Biochemist: An arginine juts from a helix of our target, the Fictibacillus anti-sigma factor antagonist, and meets two acidic side chains of an antibody Fv.

The target reads: MNLQINHHTIEQTHSLKLAGEVDAYTAPKLKEVLVPLTEKEGQEIIIDLSGIEYMDSTGLGIFVGALKSTKANNSSMKLRGMTERVRRIFEITGLTEVMDIENEVKGEAK

The starting Fv reads: VH: QVQLVQSGAEVKKPGASVKVSCKASGYTFTILLINWVRQAPGQGLEWMGEIIPHSGLTYYDEKFQGRVTMTRDTSISTAYMELSRLRSDDTAVYYCARSTLEDFDSMDYWGQGTTVTVSS VL: DIQMTQSPSFLSASVGDRVTITCRASQSIYYVLAWYQQKPEKAPKRLIYKASTLASGVPSRFSGSGSGTEFTLTISSLQPEDFATYYCQQNYFTPATFGQGTKLEIK

Folding the sequences together gives this model.
Amino acid sequence: MNLQINHHTIEQTHSLKLAGEVDAYTAPKLKEVLVPLTEKEGQEIIIDLSGIEYMDSTGLGIFVGALKSTKANNSSMKLRGMTERVRRIFEITGLTEVMDIENEVKGEAK
Amino acid sequence: QVQLVQSGAEVKKPGASVKVSCKASGYTFTILLINWVRQAPGQGLEWMGEIIPHSGLTYYDEKFQGRVTMTRDTSISTAYMELSRLRSDDTAVYYCARSTLEDFDSMDYWGQGTTVTVSS
Amino acid sequence: DIQMTQSPSFLSASVGDRVTITCRASQSIYYVLAWYQQKPEKAPKRLIYKASTLASGVPSRFSGSGSGTEFTLTISSLQPEDFATYYCQQNYFTPATFGQGTKLEIK
């Protein structure tokens, strides 16, 4: 159970590159970095998931909470680099319809 | 408690279609996917595909592309699997199984199975 | 697609024996592996998920280990009710795939 987070900021844009696992054991580490950024007004948060090999429902909950916080604070969050496996988990839970995912059409519901 | 209850046994002729139902209860149907797995007599388990009940999005094993259709009706918490152009080697027990809350990858609850017999 | 290869295909053992069944993936599936027990004319029952996590209600004599491409199911002291067919299953990559099965018979 390991999570590496590389955080880089230019002005009001925060880039987070994640590698490893996002689950019950690593969720607190992600929350400590991500949630404070979402609570600031006018921020753009870009999360690169290309290094994430595993995600469970606890980990997914961190992203849901972050999305809600960005909307409350006039900030934005964009996800990119999902593997097919990680994308499948977002699809199972319906989150591909509400998350801003790079190079995708949002909200495919019919 | 979580239950998956499948429709009853079917006997079909080659070239026909079969539609098996799987009614879920005891959990929120839309938050977990449903897998379909079959087992021919004396053989191992063969994954056929999955459906995401929220969206209706499906993924099928290549072996069944063009012959299988998986659907659901969220208003009655029921998933369906339809297999067309049946052959004698489609004789099997067909199971539905849900994903788990723990990892989304394993199958913690299975239906009782539906025997489909294809004979001339 | 990920090919899952179990060994042995058949295993004969006595009550009280320690048995080991192995499962090999054709490429790394991390630890996304489950083990199932199936008795005749019954649906499979999940024993282990995430390679080593014991499912609720499963006796502690069952254990799983491994990651990457090599995985093991161990039964520390066979009981009469453990004579069944065992399957490994991956779902790290779609489509999900099962091993061929290992039939565990009484000696």

Structural biologist: Every structure and binding effect we discuss is computed rather than measured. Numbering runs sequentially along each chain, following no antibody scheme. We label binder residues heavy or light; the rest belong to the target. The parent sequence is the best design so far.

Biochemist: Heavy E50, in CDR-H2, forms a salt bridge with that arginine, R88. Should we expect heavy E50Y to improve the binder?

Structural biologist: Yes, improvement is expected, and this mutant becomes the parent sequence. The tyrosine lies against R88, where an aromatic ring may suit the flat guanidinium group. Contacts also shift elsewhere, so the cause is uncertain.

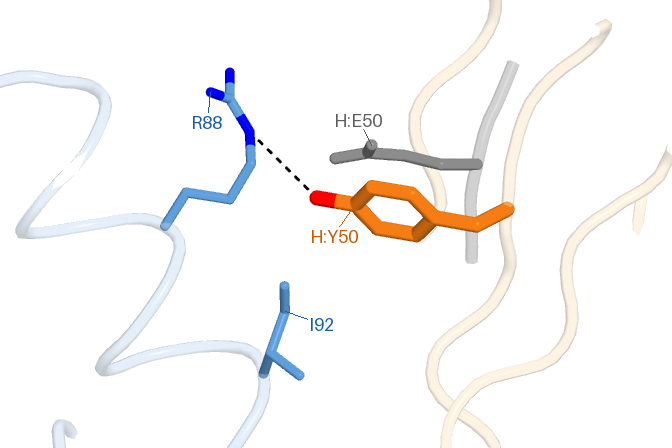
Heavy E50Y beside target R88 and I92, with the old side chain gray, the new one orange and target residues blue. The close-ups each come from a single predicted structure, whose polar contacts are dashed; the description keeps to bonds found in a majority of the models.

Biochemist: Light Y30, in CDR-L1, hydrogen-bonds to E21 and rests against both it and Y54. Might light Y30S bind more poorly?

Structural biologist: Yes, far poorer binding is expected, so the tyrosine stays. The mutant cannot be placed reliably on the target. Serine is presumably too small to replace the ring's packing.

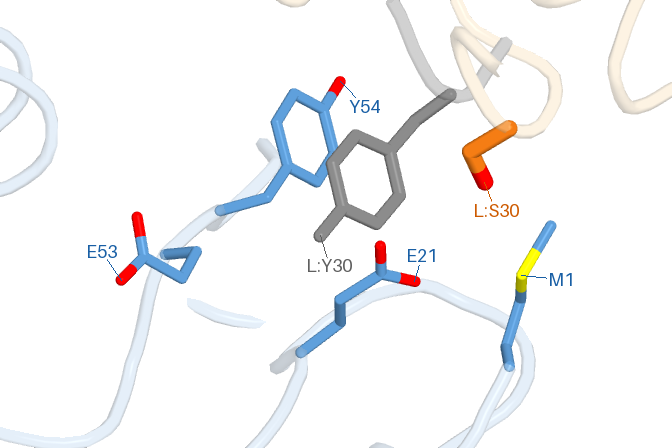
Light Y30S with target M1, E21, E53 and Y54.

Biochemist: Heavy P53, in CDR-H2, has no consistent target contact. Does heavy P53L leave affinity unchanged?

Structural biologist: No, predicted affinity increases, and we keep the swap. Leucine makes no lasting contact either, but heavy L32, L57 and L101 now pack against target I92, E91 and S57, respectively. Removing proline's backbone constraint may let the loops settle closer.

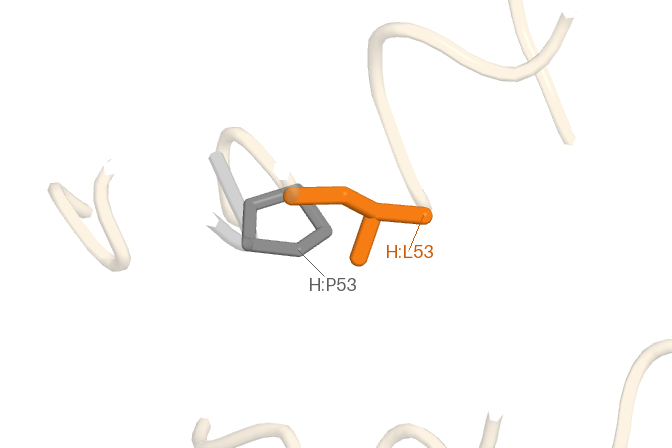
Heavy P53L, with no target residue near enough to draw.

Biochemist: Light Y31, in CDR-L1, touches M1 and Y54 and hydrogen-bonds to D23. Does light Y31R lose or gain affinity?

Structural biologist: It gains predicted affinity and joins the parent sequence. Arginine keeps the Y54 contact and forms salt bridges with E21 and D23. Its positive charge probably complements this acidic loop.

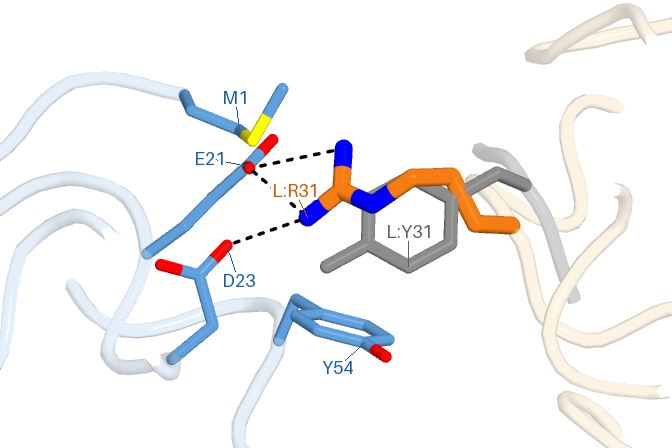
Light Y31R with target M1, E21, D23 and Y54.

Biochemist: Heavy H54, in CDR-H2, hydrogen-bonds to the backbone of I92 and G94. True or false: heavy H54T costs some binding.

Structural biologist: False; predicted binding is retained, and the parent sequence stands. Threonine has no stable contact, and heavy F104 leaves target T93. Those hydrogen bonds apparently contribute little overall, perhaps because water can replace them.

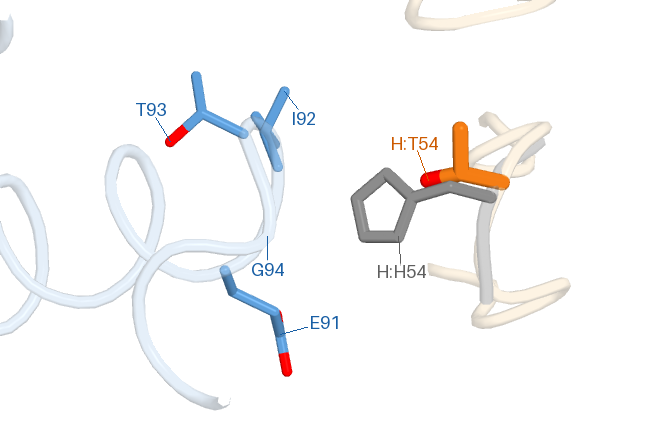
Heavy H54T with target E91, I92, T93 and G94.

Biochemist: Heavy L33, in CDR-H1, touches I92, and heavy I52, in CDR-H2, touches E91 and I92. Light R31 pairs with E21 and D23, and light K50, in CDR-L2, with D56. Is heavy L33I/I52K plus light R31H/K50L harmful or helpful?

Structural biologist: Very harmful, the predictions say, so none is kept. Heavy I33 only grazes I92, while heavy K52 bonds to that residue's backbone. Light H31 and light L50 both touch Y54, but the salt bridges at those positions vanish. Lost charge pairing is a plausible cause, though no swap is isolated.

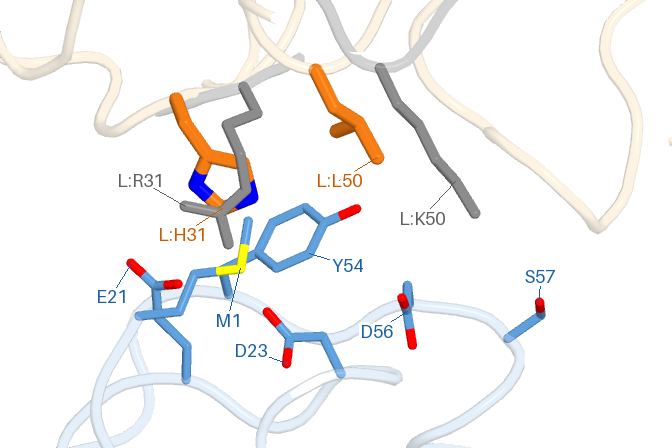
Light R31H/K50L with target M1, E21, D23, Y54, D56 and S57.

Biochemist: Heavy F104, in CDR-H3, nestles against S57, L60, I89 and T93. Should heavy F104I improve the binder?

Structural biologist: No, expect no meaningful change; the parent sequence stays. Isoleucine contacts I89 and I92, suggesting that this largely hydrophobic patch accepts a branched side chain as readily as a ring.

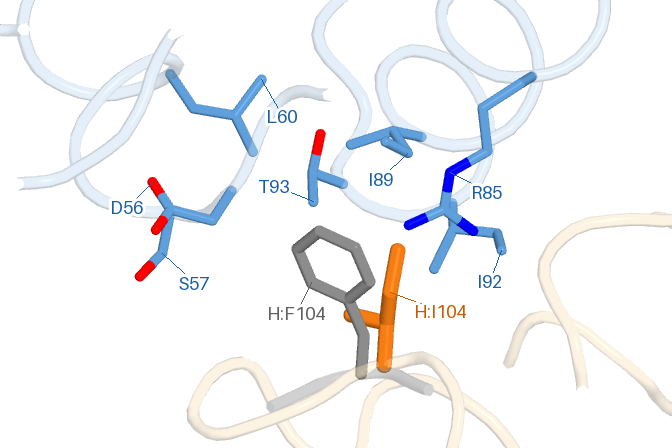
Heavy F104I with target residues including S57, L60, I89, I92 and T93.

Biochemist: Light N91, in CDR-L3, hydrogen-bonds through its backbone to R85 and R88. Might light N91D bind more poorly?

Structural biologist: Yes, poorer binding is expected, so we keep asparagine. Aspartate preserves those bonds and adds a salt bridge with R88, so the contacts don't explain the decline. Stripping water from another carboxylate may cost more than the pairing returns.

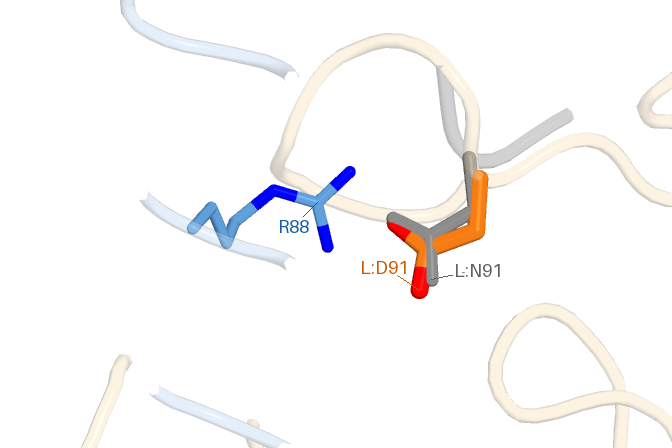
Light N91D with target R88.

Biochemist: Heavy S55, in CDR-H2, has no regular partner on the target. Does heavy S55W leave affinity intact?

Structural biologist: No, predicted affinity drops, and serine stays. Tryptophan reaches G94 and E97, while heavy H54 loses its bonds to the target backbone and light Y92 loses one to E53. Since heavy H54T is tolerated, I suspect the bulk disturbs the wider fit.

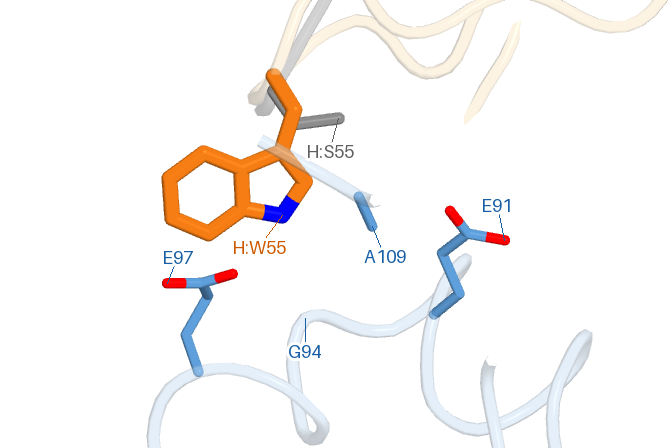
Heavy S55W with target E91, G94, E97 and A109.

Biochemist: Heavy H54 bonds to I92 and G94, its neighbours heavy S55 and L57 currently lack steady contacts, and light R31 engages E21, D23 and Y54. Does heavy H54A/S55H/L57F plus light R31N lose or gain affinity?

Structural biologist: It loses a great deal of predicted affinity and is set aside. No dependable arrangement of the complex emerges. Removing the arginine's charge could contribute, but the four swaps cannot be separated.

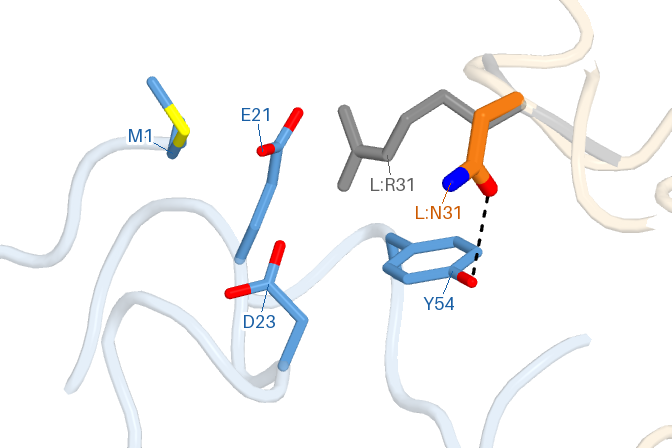
Light R31N with target M1, E21, D23 and Y54.

Biochemist: Light Y92, in CDR-L3, hydrogen-bonds to E53, lies against E53 and R85, and bonds through its backbone to R88. True or false: light Y92W costs some binding.

Structural biologist: True, modelled binding weakens, so tyrosine remains. Tryptophan touches E53, Y54 and R85 without those hydrogen bonds, and light R31 loses its Y54 contact. The larger ring may crowd its neighbours.

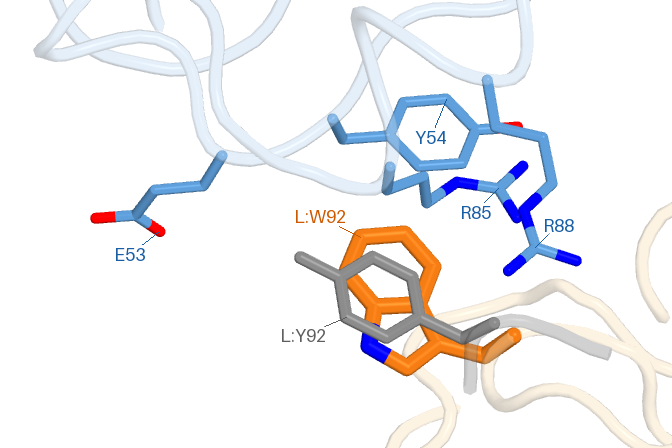
Light Y92W with target E53, Y54, R85 and R88.

Biochemist: Heavy L57 lacks a steady partner, and heavy F104 occupies the patch around I89. In CDR-L3, light F93 brushes R88 and light T94 hydrogen-bonds to it. Is heavy L57E/F104I plus light F93L/T94N harmful or helpful?

Structural biologist: Helpful, by prediction, and all four enter the parent sequence. Heavy E57 makes no consistent contact, heavy I104 touches I89 and I92, light L93 meets E84 and R85, and light N94 bonds to R88. Light N91 and light Y92 gain hydrogen bonds to R88 and R85, respectively. A closer CDR-L3 fit around the arginines may explain it, but no single swap earns the credit.

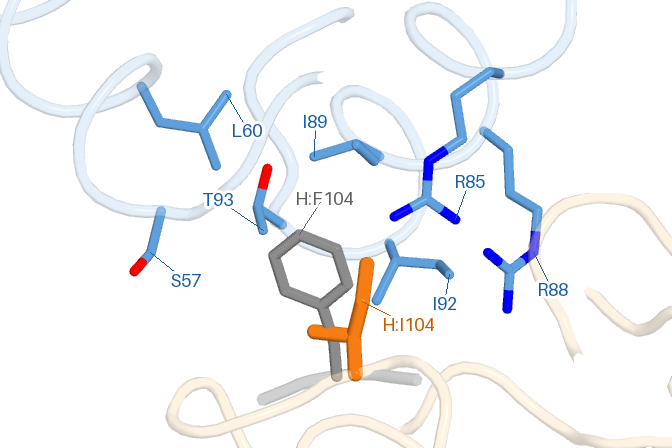
Heavy F104I with target residues including R85, R88, I89 and I92.

Biochemist: Light N94 now hydrogen-bonds to R88. If we introduce light N94W, should the binder improve?

Structural biologist: No, expect a steep decline; asparagine stays. Tryptophan leans on R88 without bonding to it, heavy Y50 and light N91 each lose a hydrogen bond to R88, and light L93 leaves E84. The bulky ring probably disrupts this polar network.

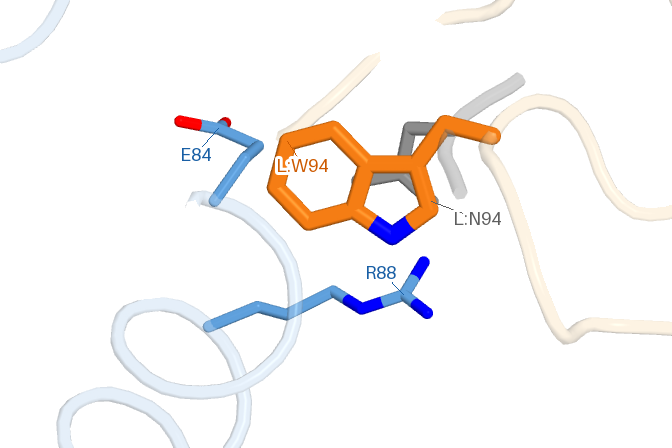
Light N94W with target E84 and R88.

Biochemist: Light Y92 now contacts E53 and R85, with a hydrogen bond to each. Might light Y92F bind more poorly?

Structural biologist: No, similar binding is expected, and the parent sequence is unchanged. Phenylalanine loses the E53 contacts but keeps its packing and backbone bond with R85. The hydroxyl seems dispensable, which points to size as tryptophan's problem here.

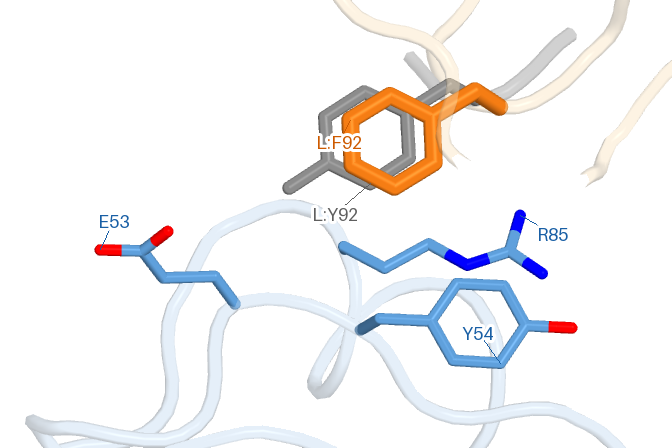
Light Y92F with target E53, Y54 and R85.

Biochemist: Heavy L101, in CDR-H3, rests against S57. Does heavy L101T leave affinity intact?

Structural biologist: Yes, predicted affinity is intact, though the swap isn't adopted. Threonine scarcely reaches S57, while light N91 gains packing against R88. The leucine's contact probably adds little.

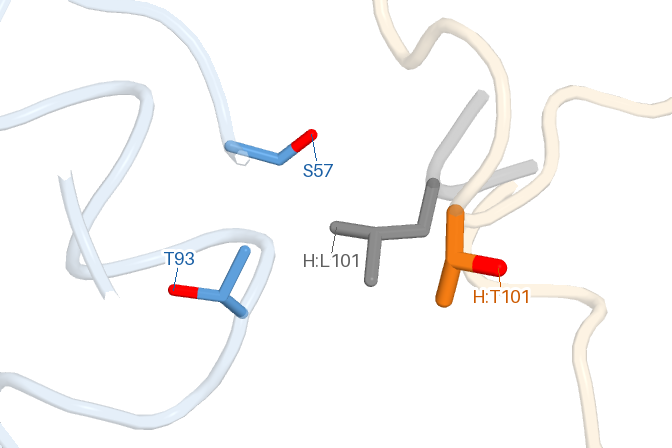
Heavy L101T with target S57 and T93.

Biochemist: Heavy L32, in CDR-H1, sits against I92. Does heavy L32M lose or gain affinity?

Structural biologist: Neither gain nor loss is predicted, so leucine stays. Methionine only skims I92 and T93, and heavy L101 gains a backbone hydrogen bond to S57. These small changes may offset each other.

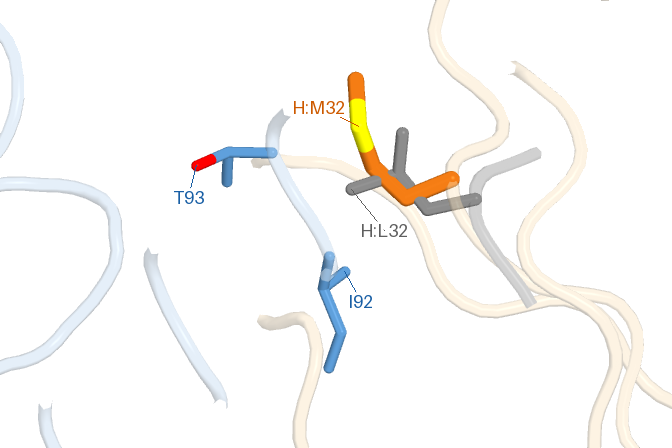
Heavy L32M with target I92 and T93.

Biochemist: Heavy H54 now bonds to the backbone of E91, I92 and G94, and packs against G94. True or false: heavy H54W costs some binding.

Structural biologist: False; computed binding holds level, and we retain histidine. Tryptophan keeps the bonds to E91 and I92 and touches G94 and E97. With threonine also tolerated, this position seems permissive.

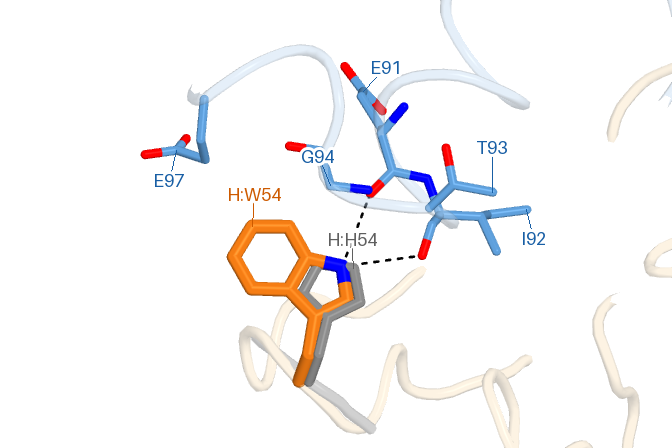
Heavy H54W with target E91, I92, T93, G94 and E97.

Biochemist: Which design comes out best overall?

Structural biologist: The one carrying heavy E50Y/P53L/L57E/F104I and light Y31R/F93L/T94N. It is predicted to bind far better than the start, with a confidently modelled interface.

Its sequence is: VH: QVQLVQSGAEVKKPGASVKVSCKASGYTFTILLINWVRQAPGQGLEWMGYIILHSGETYYDEKFQGRVTMTRDTSISTAYMELSRLRSDDTAVYYCARSTLEDIDSMDYWGQGTTVTVSS VL: DIQMTQSPSFLSASVGDRVTITCRASQSIYRVLAWYQQKPEKAPKRLIYKASTLASGVPSRFSGSGSGTEFTLTISSLQPEDFATYYCQQNYLNPATFGQGTKLEIK

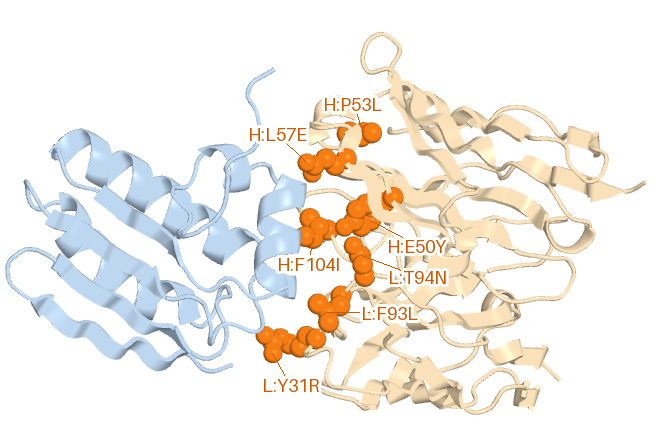
The whole final complex, with the target pale blue, the binder pale orange and side chains that differ from the start as orange spheres.

Biochemist: What does this target want from a binder?

Structural biologist: The predictions favor a snug polar network around target R85 and R88. Heavy Y50, light N91 and light N94 supply hydrogen bonds, and heavy D105, which no mutant tests, supplies salt bridges. Light L93 and a single aromatic ring at light 92 lie against R85.

At target E21, D23 and Y54, they favor a positive arginine at light 31 beside a tyrosine at light 30. Target I89 and I92 are covered by hydrophobic side chains at heavy 32, 33, 52 and 104, with leucine preferred over proline nearby at heavy 53. Heavy 54 and 101 look tolerant.

They disfavor tryptophan at heavy 55, light 92 or light 94, aspartate at light 91, and serine at light 30. Both combinations that remove light R31 are also predicted to bind much worse, although other swaps may share the blame.